Substitutions in an antibody Fv against a redoxin domain-containing protein

The target was a redoxin domain-containing protein from Hyphomicrobiales, possibly a single domain of it: MAPDQRHDVHANAEQQAGDHRGKRGASLTAFAGKPVVVSLWASGCPSCRREMPMMAEAAAAPKDVTYLFVDQGERRAAIEAYLASQNLMLPNLLLDSRQDVARHYAMPGLPGTLSIGADGKLRSTHVGEISREALAAAISRLVAE

The starting Fv was: VH: EVQLVESGGGLIQPGGSLRLSCVVSGFTVQAYLMSWIRQAPGKGLEWVSVILSERRIEYADSVKGRFTISRDSSQNTLYLQMNSLRAEDTAVYYCARGNFKPDAWGQGTLVTVSS VL: DIQMTQSPSPLSASVGDRVTITCQASQDISNHLNWYQQKPGKAPKLLIHDASTLQAGVPSRFSGSGSGTDFTFTISSLQPEDIATYYCQQSVTVHVTFGGGTKVEIK

Computed backbone of the complex, before any changes:
Amino acid sequence: MAPDQRHDVHANAEQQAGDHRGKRGASLTAFAGKPVVVSLWASGCPSCRREMPMMAEAAAAPKDVTYLFVDQGERRAAIEAYLASQNLMLPNLLLDSRQDVARHYAMPGLPGTLSIGADGKLRSTHVGEISREALAAAISRLVAE
Amino acid sequence: EVQLVESGGGLIQPGGSLRLSCVVSGFTVQAYLMSWIRQAPGKGLEWVSVILSERRIEYADSVKGRFTISRDSSQNTLYLQMNSLRAEDTAVYYCARGNFKPDAWGQGTLVTVSS
Amino acid sequence: DIQMTQSPSPLSASVGDRVTITCQASQDISNHLNWYQQKPGKAPKLLIHDASTLQAGVPSRFSGSGSGTDFTFTISSLQPEDIATYYCQQSVTVHVTFGGGTKVEIK
């Protein structure tokens, strides 16, 4: 299975996800030009909640990598309530209410982590809860390109 | 583990300026909502400001236009720039992690505004 | 802003007594209410969030109840180390507000 993975990123770029901060949704292509880590998550997912503080810390660090937090199948109110309850701030929080991104990348469940190169091609996926070490390894591979 | 340490308080005359600093450890200042809460001597707690993101900041009406909250991720530090200080700004100023449920607080730094 | 009214203030009690503090919100805040303990010269400490959920490490003699506009904080058996001022806080709006505080003293 080796179709041109640039098409996969462009297809997802047509999917609009709403910004919970009151801005209109952003196309995924707006993040092209740097490696991208996409976190597919939901506040109702226990293993997503376990990894979210670590993911927020990683995303807060200065890096040559863009993090996207793409919430799967939830309304803005639920997401905002969860983040407020944990005192967390996530950068690039996007809504995917129809779960089109998870479906596009054939992710079998949540959480999921996508590693996307600066060229917009998918490099790897991680299914399930990701450790600090596994995330760091994925980042290192992306940056070394 | 989690610690917040405020500094920069002192005695200042009305109309003066001070900058408070809050150095945090055990977490990254950029990953959390961060707040300033104050307590006048012998009085209750009063919310002052929150930074929700680089573009979303809120202030109590009593300080809006005079106080500025900011942060520096490279130094893991939260700031409160206080200008045009008034006697009623006299308080212990706490920095806190969170806003809706502040779950970690510093020891506070005393600001006294007196002629 | 949402007004938070605490009573009693102050409160004197003996070691072993059941202590009850009430907090009333000026509007319906559902269960979005937190309780803090502040000892003299110290920062506040979060004890209870969402009206009734204890923070980890908080002794079970502390409890909270209520919803809507009327909330209750209880110490089932007052200990000497519980001498402090207690505050309620609404967490509905970004501009959070605190009650006036209840100072608990040993009689």
């Amino acid at each position: 299975m080796a179709p041109d993975q640039r098409h996969d990123v462009h297809a997802n770029a047509e999917q609009q996800a709403g910004d919970h901060r009151g801005k209109r949704g952003a196309s995924l292509t707006a993040f092209a030009g740097k490696p991208v880590v996409v976190s597919l998550w939901a506040s109702g997912c226990p293993s997503c909640r376990r990894e979210m503080p670590m993911m927020a810390e990683a995303a807060a660090a200065p890096k040559d990598v863009t993090y996207l937090f793409v919430d799967q199948g939830e309304r803005r109110a639920a997401i905002e309530a969860y983040l407020a309850s944990q005192n967390l701030m996530l950068p690039n929080l996007l809504l995917d209410s129809r779960q089109d991104v998870a479906r596009h990348y054939a992710m079998p469940g949540l959480p999921g982590t996508l590693s996307i190169g600066a060229d917009g091609k998918l490099r790897s996926t991680h299914v399930g809860e990701i450790s600090r070490e596994a995330l760091a390894a994925a980042i290192s591979r992306l940056v070394a390109e | 583990e989690v610690q917040l340490v405020e500094s920069g308080g002192g005695l200042i005359q009305p109309g003066g300026s001070l900058r408070l600093s809050c150095v945090v450890s055990g977490f990254t200042v950029q990953a959390y909502l961060m707040s300033w809460i104050r307590q006048a001597p012998g009085k209750g707690l009063e919310w002052v400001s929150v930074i929700l993101s680089e573009r979303r900041i809120e202030y109590a009406d009593s300080v809006k236009g005079r106080f500025t909250i900011s942060r520096d991720s490279s130094q893991n530090t939260l700031y409160l720039q206080m200008n045009s200080l008034r006697a009623e700004d006299t308080a212990v100023y706490y920095c806190a992690r969170g806003n809706f449920k502040p779950d970690a607080w510093g020891q506070g730094t005393l600001v006294t505004v007196s002629s | 802003d949402i007004q938070m009214t605490q009573s009693p203030s102050p409160l004197s009690a003996s070691v072993g007594d059941r202590v009850t503090i009430t907090c009333q919100a000026s509007q319906d805040i559902s269960n979005h209410l937190n309780w803090y303990q502040q000892k003299p010269g110290k920062a506040p400490k979060l004890l209870i969030h969402d009206a009734s959920t204890l923070q980890a490490g908080v002794p079970s003699r502390f409890s909270g109840s209520g919803s809507g506009t009327d909330f209750t904080f209880t110490i089932s058996s007052l200990q000497p180390e519980d001498i402090a001022t207690y505050y309620c806080q609404q967490s509905v709006t970004v501009h959070v507000t605190f009650g006036g505080g209840t100072k608990v003293e040993i009689k």

The site combined helical target residues Ala56, Glu57, Ala84 and Ser85 with a loop running from Asn87 to Met89. VH CDR-H1 lay against Ala56, Glu57 and the loop, with backbone-to-backbone hydrogen bonds from VH Ala31 to target Met89 and from VH Leu33 to target Asn87. CDR-H3 met target Ala84, Ser85 and Asn87, while VL made no notable contact. Numbering is sequential along each chain.

All structures and binding effects described here were computed, and none was measured. Each candidate was built on the incumbent, the best design up to that point, and compared with it.

The first candidate carried VH Y32W, replacing a tyrosine that rested against target Asn87 and Leu88. Predicted affinity rose, and it became the incumbent. Trp32 kept both contacts and added a hydrogen bond to target Glu57. The pose shifted too, bringing VH Leu33 against target Leu88 and framework VH Arg71 against target Met89. The indole probably suited this spot by offering both a broad packing surface and an NH donor.

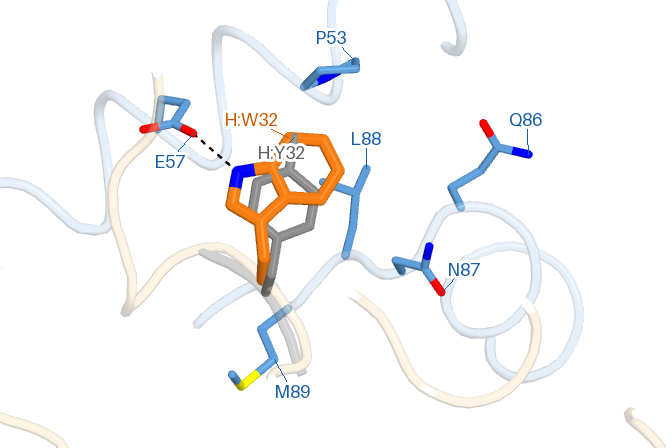
VH Y32W near target Glu57, Asn87 and Leu88, with the old side chain gray, the new one orange and target residues blue. These views use one predicted model apiece and draw its polar contacts as dashes; the text goes by what most predictions agree on, which may be fewer bonds.

VH A31F enlarged an alanine that sat against target Ala56 and Glu57 and shared a backbone hydrogen bond with Met89. The candidate ranked far worse and was dropped. It yielded no reliable model of the complex. Where the two backbones came this close, there was probably room for a methyl group but not a ring.

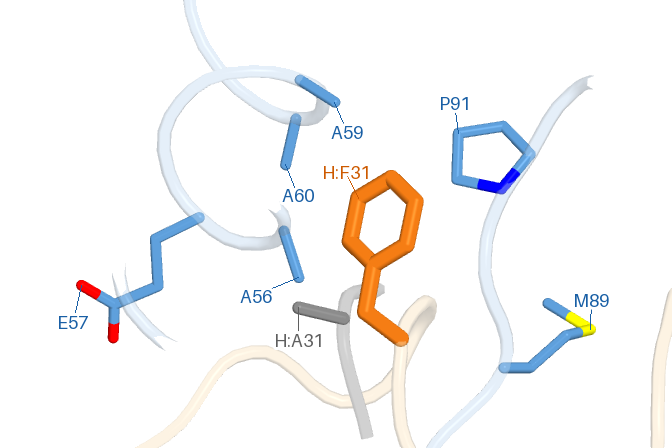
VH A31F beside target Ala56, Glu57 and Met89.

VH W32F exchanged the tryptophan that bonded to target Glu57 and lay against Asn87 and Leu88. Predicted affinity fell steeply, so Trp32 stayed. The Fv could not be placed with confidence. Unlike tyrosine and tryptophan, phenylalanine has no polar group on its ring, which suggests that aromatic bulk alone was insufficient here.

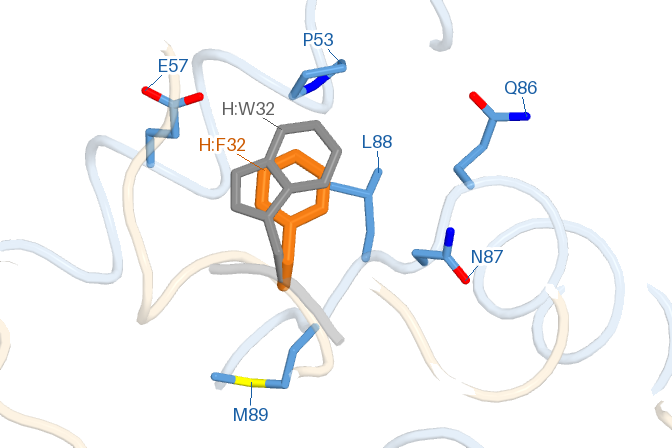
VH W32F among target Glu57, Asn87 and Leu88.

In CDR-H3, VH K101L replaced a lysine whose side chain hydrogen-bonded to the backbone of target Ser85 and whose own backbone bonded to Asn87. This was predicted to be strongly deleterious and was not kept. No dependable pose emerged. Leucine cannot donate a side-chain hydrogen bond and may have fitted poorly in these polar surroundings.

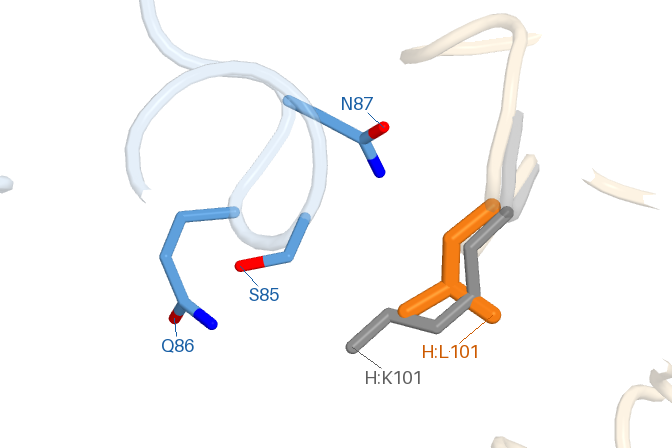
VH K101L, overlaid on the earlier pose, near target Ser85, Gln86 and Asn87.

VH D103E lengthened an aspartate that only grazed target Asn87 in the incumbent. The substitution was predicted to be neutral, and the incumbent stood. Glu103 hydrogen-bonded to Asn87, as did the backbone of VH Asn99. Exposed hydrogen bonds compete with water, which may be why these brought no net gain.

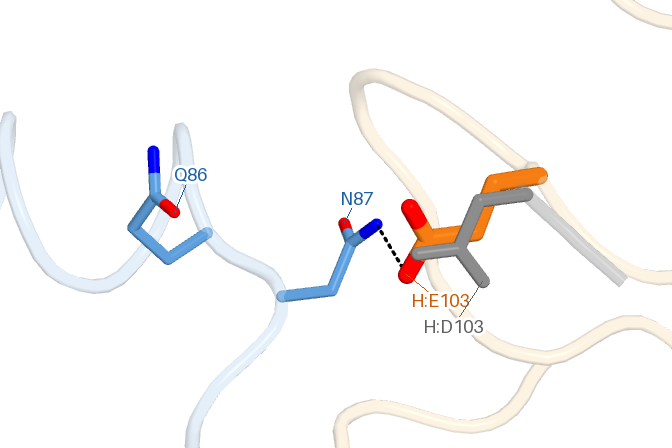
VH D103E beside target Gln86 and Asn87.

The next candidate, VH T28R, altered a threonine that bonded to target Glu57 through both backbone and side chain and touched Ala60. It was predicted to bind more tightly and took over as incumbent. Arg28 gave up the side-chain hydrogen bond, kept the backbone one, and lay along target Glu57, Ala60 and Ala61. No salt bridge appeared, so the gain more plausibly came from the long side chain covering more of the helix surface.

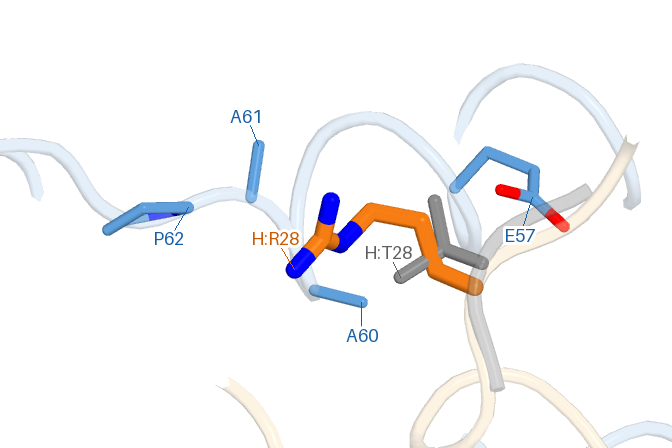
VH T28R with target Glu57, Ala60, Ala61 and Pro62.

In CDR-H2, VH S53R replaced a serine in faint contact with target Met89. The candidate was predicted to bind much worse and was discarded. Yet Arg53 formed a salt bridge with target Glu80 and rested on Met89. Those contacts did not explain the loss, though crowding or the cost of stripping water from the charge may have outweighed them.

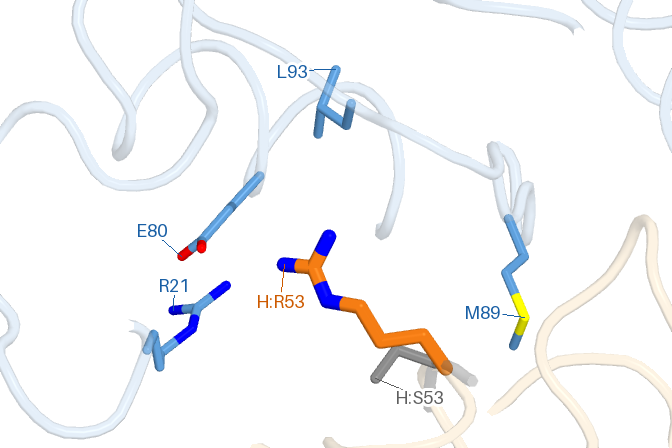
VH S53R near target Arg21, Glu80 and Met89.

VH F27W enlarged a phenylalanine that just reached target Glu57. Predicted affinity was essentially unchanged, and Phe27 was retained. Tryptophan made the same marginal contact, so the extra ring surface apparently found nothing to cover.

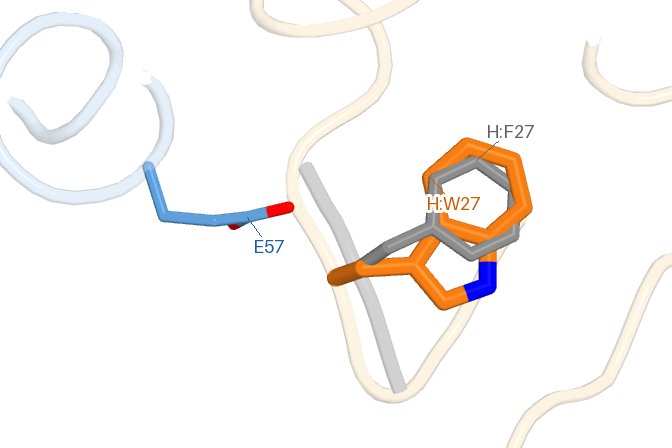
VH F27W near target Glu57.

VH G98R added a long, charged side chain at a CDR-H3 glycine that brushed target Asn87. It ranked far worse and was set aside. With no trustworthy pose, the cause was uncertain, and either size or charge could have contributed.

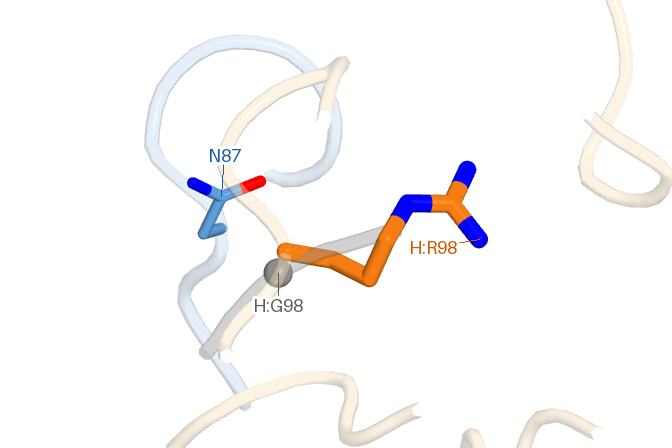
VH G98R, overlaid on the earlier pose, near target Asn87.

VH G98Y put an uncharged aromatic ring at the same glycine beside target Asn87. Predicted affinity fell sharply, leaving the incumbent in place. The complex again could not be modelled reliably, which argued against charge as the sole problem.

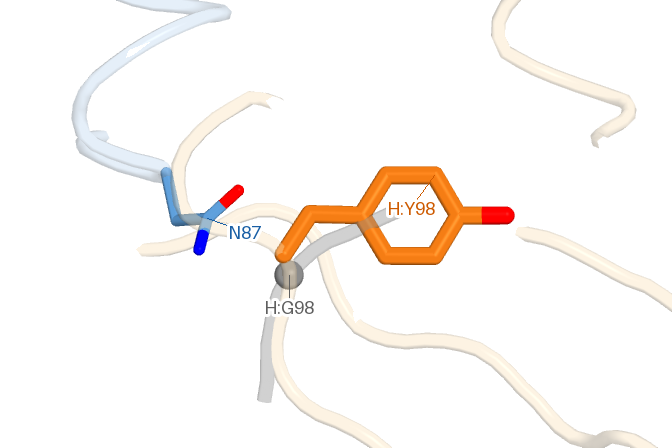
VH G98Y, overlaid on the earlier pose, near target Asn87.

VH G98L tried a smaller, aliphatic side chain at that lightly contacting glycine. It was predicted to bind far more weakly, and Gly98 remained. No convincing pose was found. Since charged, aromatic and aliphatic replacements had all fared badly, the position probably lacked space or needed a backbone shape that glycine adopts most easily.

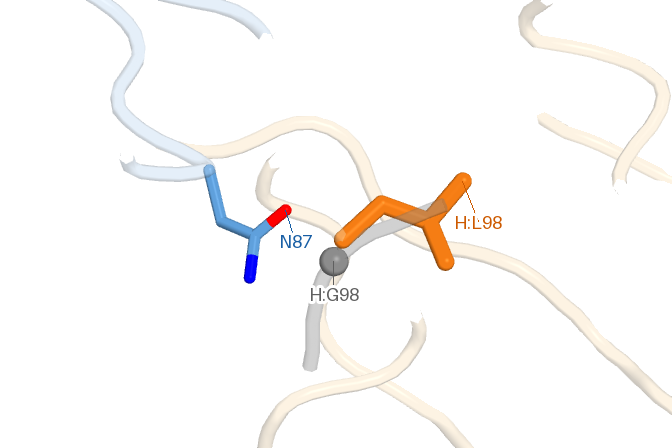
VH G98L, overlaid on the earlier pose, near target Asn87.

Back in CDR-H1, VH Q30F replaced a glutamine that skimmed target Ala60 and Met89. The candidate ranked about level with the incumbent and was not adopted. Phe30 touched the same residues just as lightly, consistent with a position at the rim of the interface.

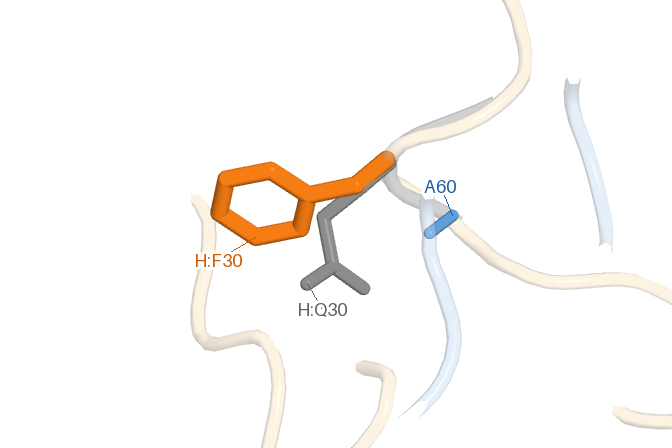
VH Q30F beside target Ala60.

VH Q30I placed a beta-branched side chain at that glutamine near target Ala60 and Met89. It was predicted to bind worse, so Gln30 was kept. Ile30 settled against Ala60 and the backbone of VH Asn99 bonded to target Asn87, but VH Leu33 lost its packing against Met89. As the larger phenylalanine had been tolerated, branching close to the backbone may have disturbed CDR-H1.

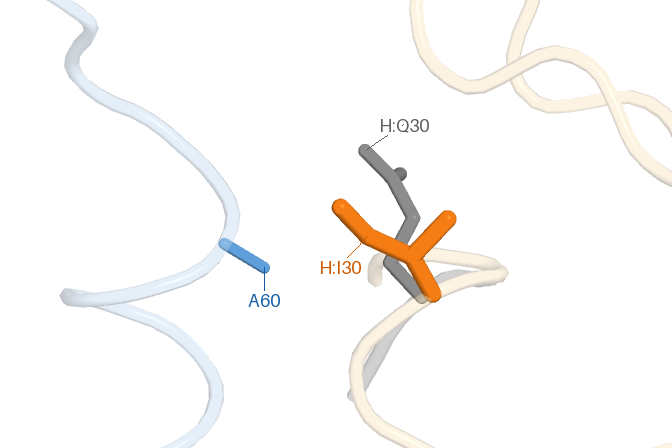
VH Q30I beside target Ala60.

VH F100M swapped a CDR-H3 ring that rested on target Ala84 for a flexible chain. The substitution was predicted to be beneficial, and this candidate became the incumbent. Met100 itself made only slight contact with Ala84, but in CDR-H2, VH Arg55 now lay against target His20 and VH Arg56 against target Asp19. The benefit may have been indirect, with the slimmer side chain letting the Fv settle toward this second target loop.

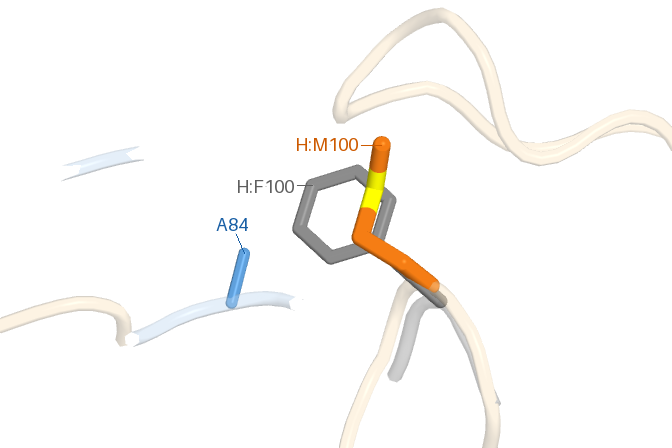
VH F100M beside target Ala84.

At the base of CDR-H3, VH R97P replaced an arginine that scarcely reached target Asn87. Predicted affinity dropped heavily, and the substitution was rejected. The modelling gave no credible pose. Proline restricts the backbone and removes its NH, so it may have distorted the loop, and any structural support from the arginine would also have gone.

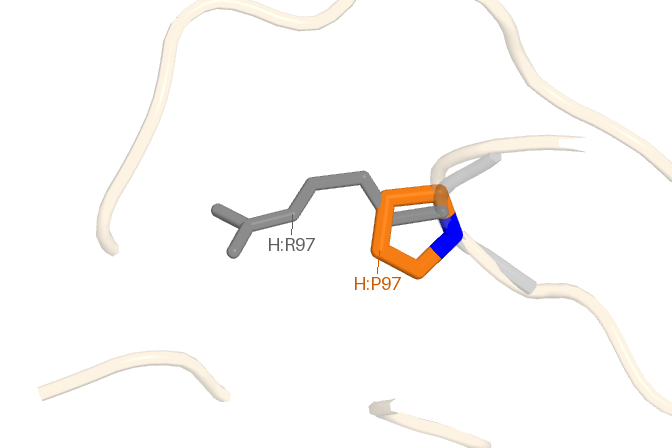
VH R97P, overlaid on the earlier pose, with no target residue close enough to draw.

VH R56H shortened an arginine that lay against target Asp19 and bonded to it through the backbone. The candidate was predicted to bind more weakly and was not carried forward. His56 had no persistent target contact, and VH Arg55 lost its contact with target His20. Arginine's reach, and perhaps its charge near the aspartate, seemed to hold CDR-H2 against this loop.

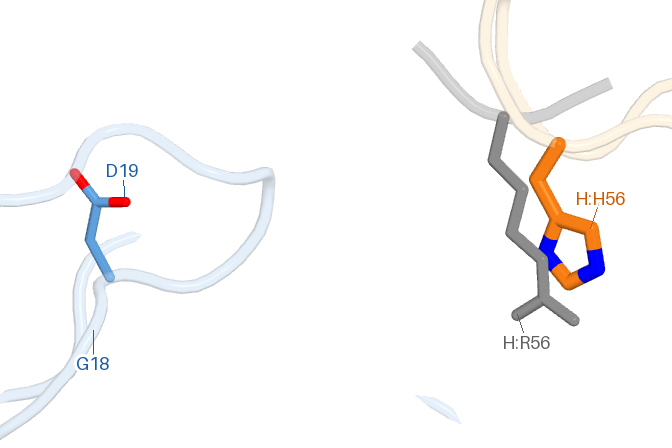
VH R56H near target Gly18 and Asp19.

VH L33F enlarged a leucine that shared a backbone hydrogen bond with target Asn87 and nestled against Asn87, Leu88 and Met89. It ranked worse, and Leu33 stayed. Phe33 preserved those contacts and also reached target Leu83 and Ala84, while the backbone of VH Asn99 bonded to Asn87. However, VH Asp103 lost the hydrogen bond it made to Asn87 in the incumbent, and VH Arg55 came close to the like-charged target Arg21. The ring's wider coverage apparently came at the expense of the fit around it.

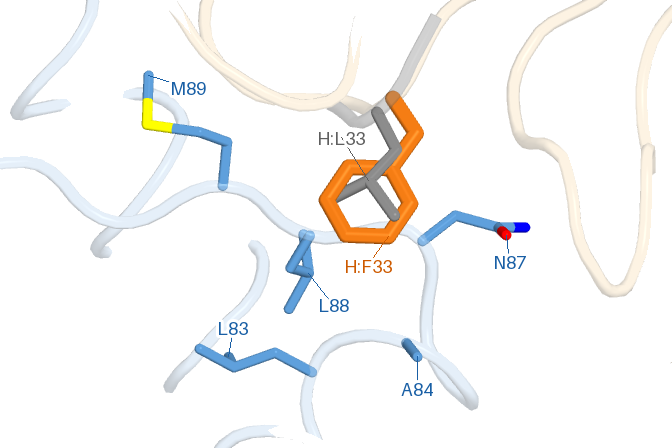
VH L33F among target Leu83, Ala84, Asn87, Leu88 and Met89.

The best design overall carried VH T28R + Y32W + F100M. It was predicted to bind far better than the starting Fv, with moderate confidence in its modelled interface.

Its sequence was: VH: EVQLVESGGGLIQPGGSLRLSCVVSGFRVQAWLMSWIRQAPGKGLEWVSVILSERRIEYADSVKGRFTISRDSSQNTLYLQMNSLRAEDTAVYYCARGNMKPDAWGQGTLVTVSS VL: DIQMTQSPSPLSASVGDRVTITCQASQDISNHLNWYQQKPGKAPKLLIHDASTLQAGVPSRFSGSGSGTDFTFTISSLQPEDIATYYCQQSVTVHVTFGGGTKVEIK

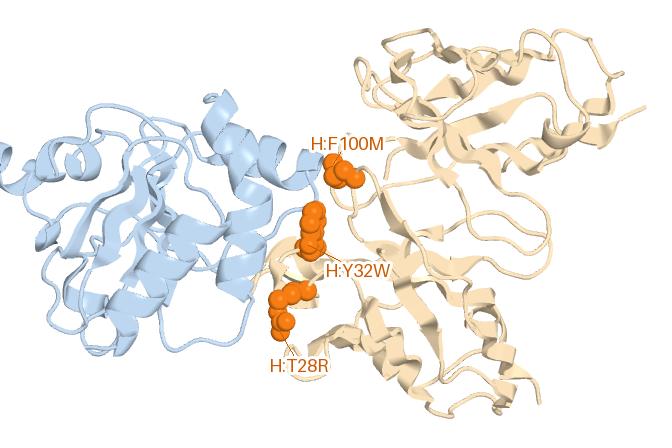
The final complex, with the target pale blue, the Fv pale orange and side chains that differ from the start as orange spheres.

Taken together, the predictions favored an interface carried by CDR-H1, with VH Ala31 and Leu33 bonded backbone to backbone with target Met89 and Asn87. They favored a small residue at VH 31, leucine over phenylalanine at VH 33, and at VH 32 a large ring with a hydrogen-bond donor for target Glu57. A long side chain at VH 28 suited the surface from target Glu57 to Ala61. In CDR-H3, the preferred residues were glycine at VH 98, flexible methionine at VH 100, and lysine and an acid at VH 101 and 103 around target Asn87. Arginine at VH 56 supported a secondary contact with target Asp19.

The predictions disfavored bulky residues at VH 31, 53 and 98, phenylalanine at VH 32, isoleucine at VH 30, proline at VH 97 and leucine at VH 101. Larger rings at VH 27 and 30 added nothing. A new salt bridge or wider packing was not enough to raise predicted affinity, so each added contact had to be weighed against the fit of the whole interface.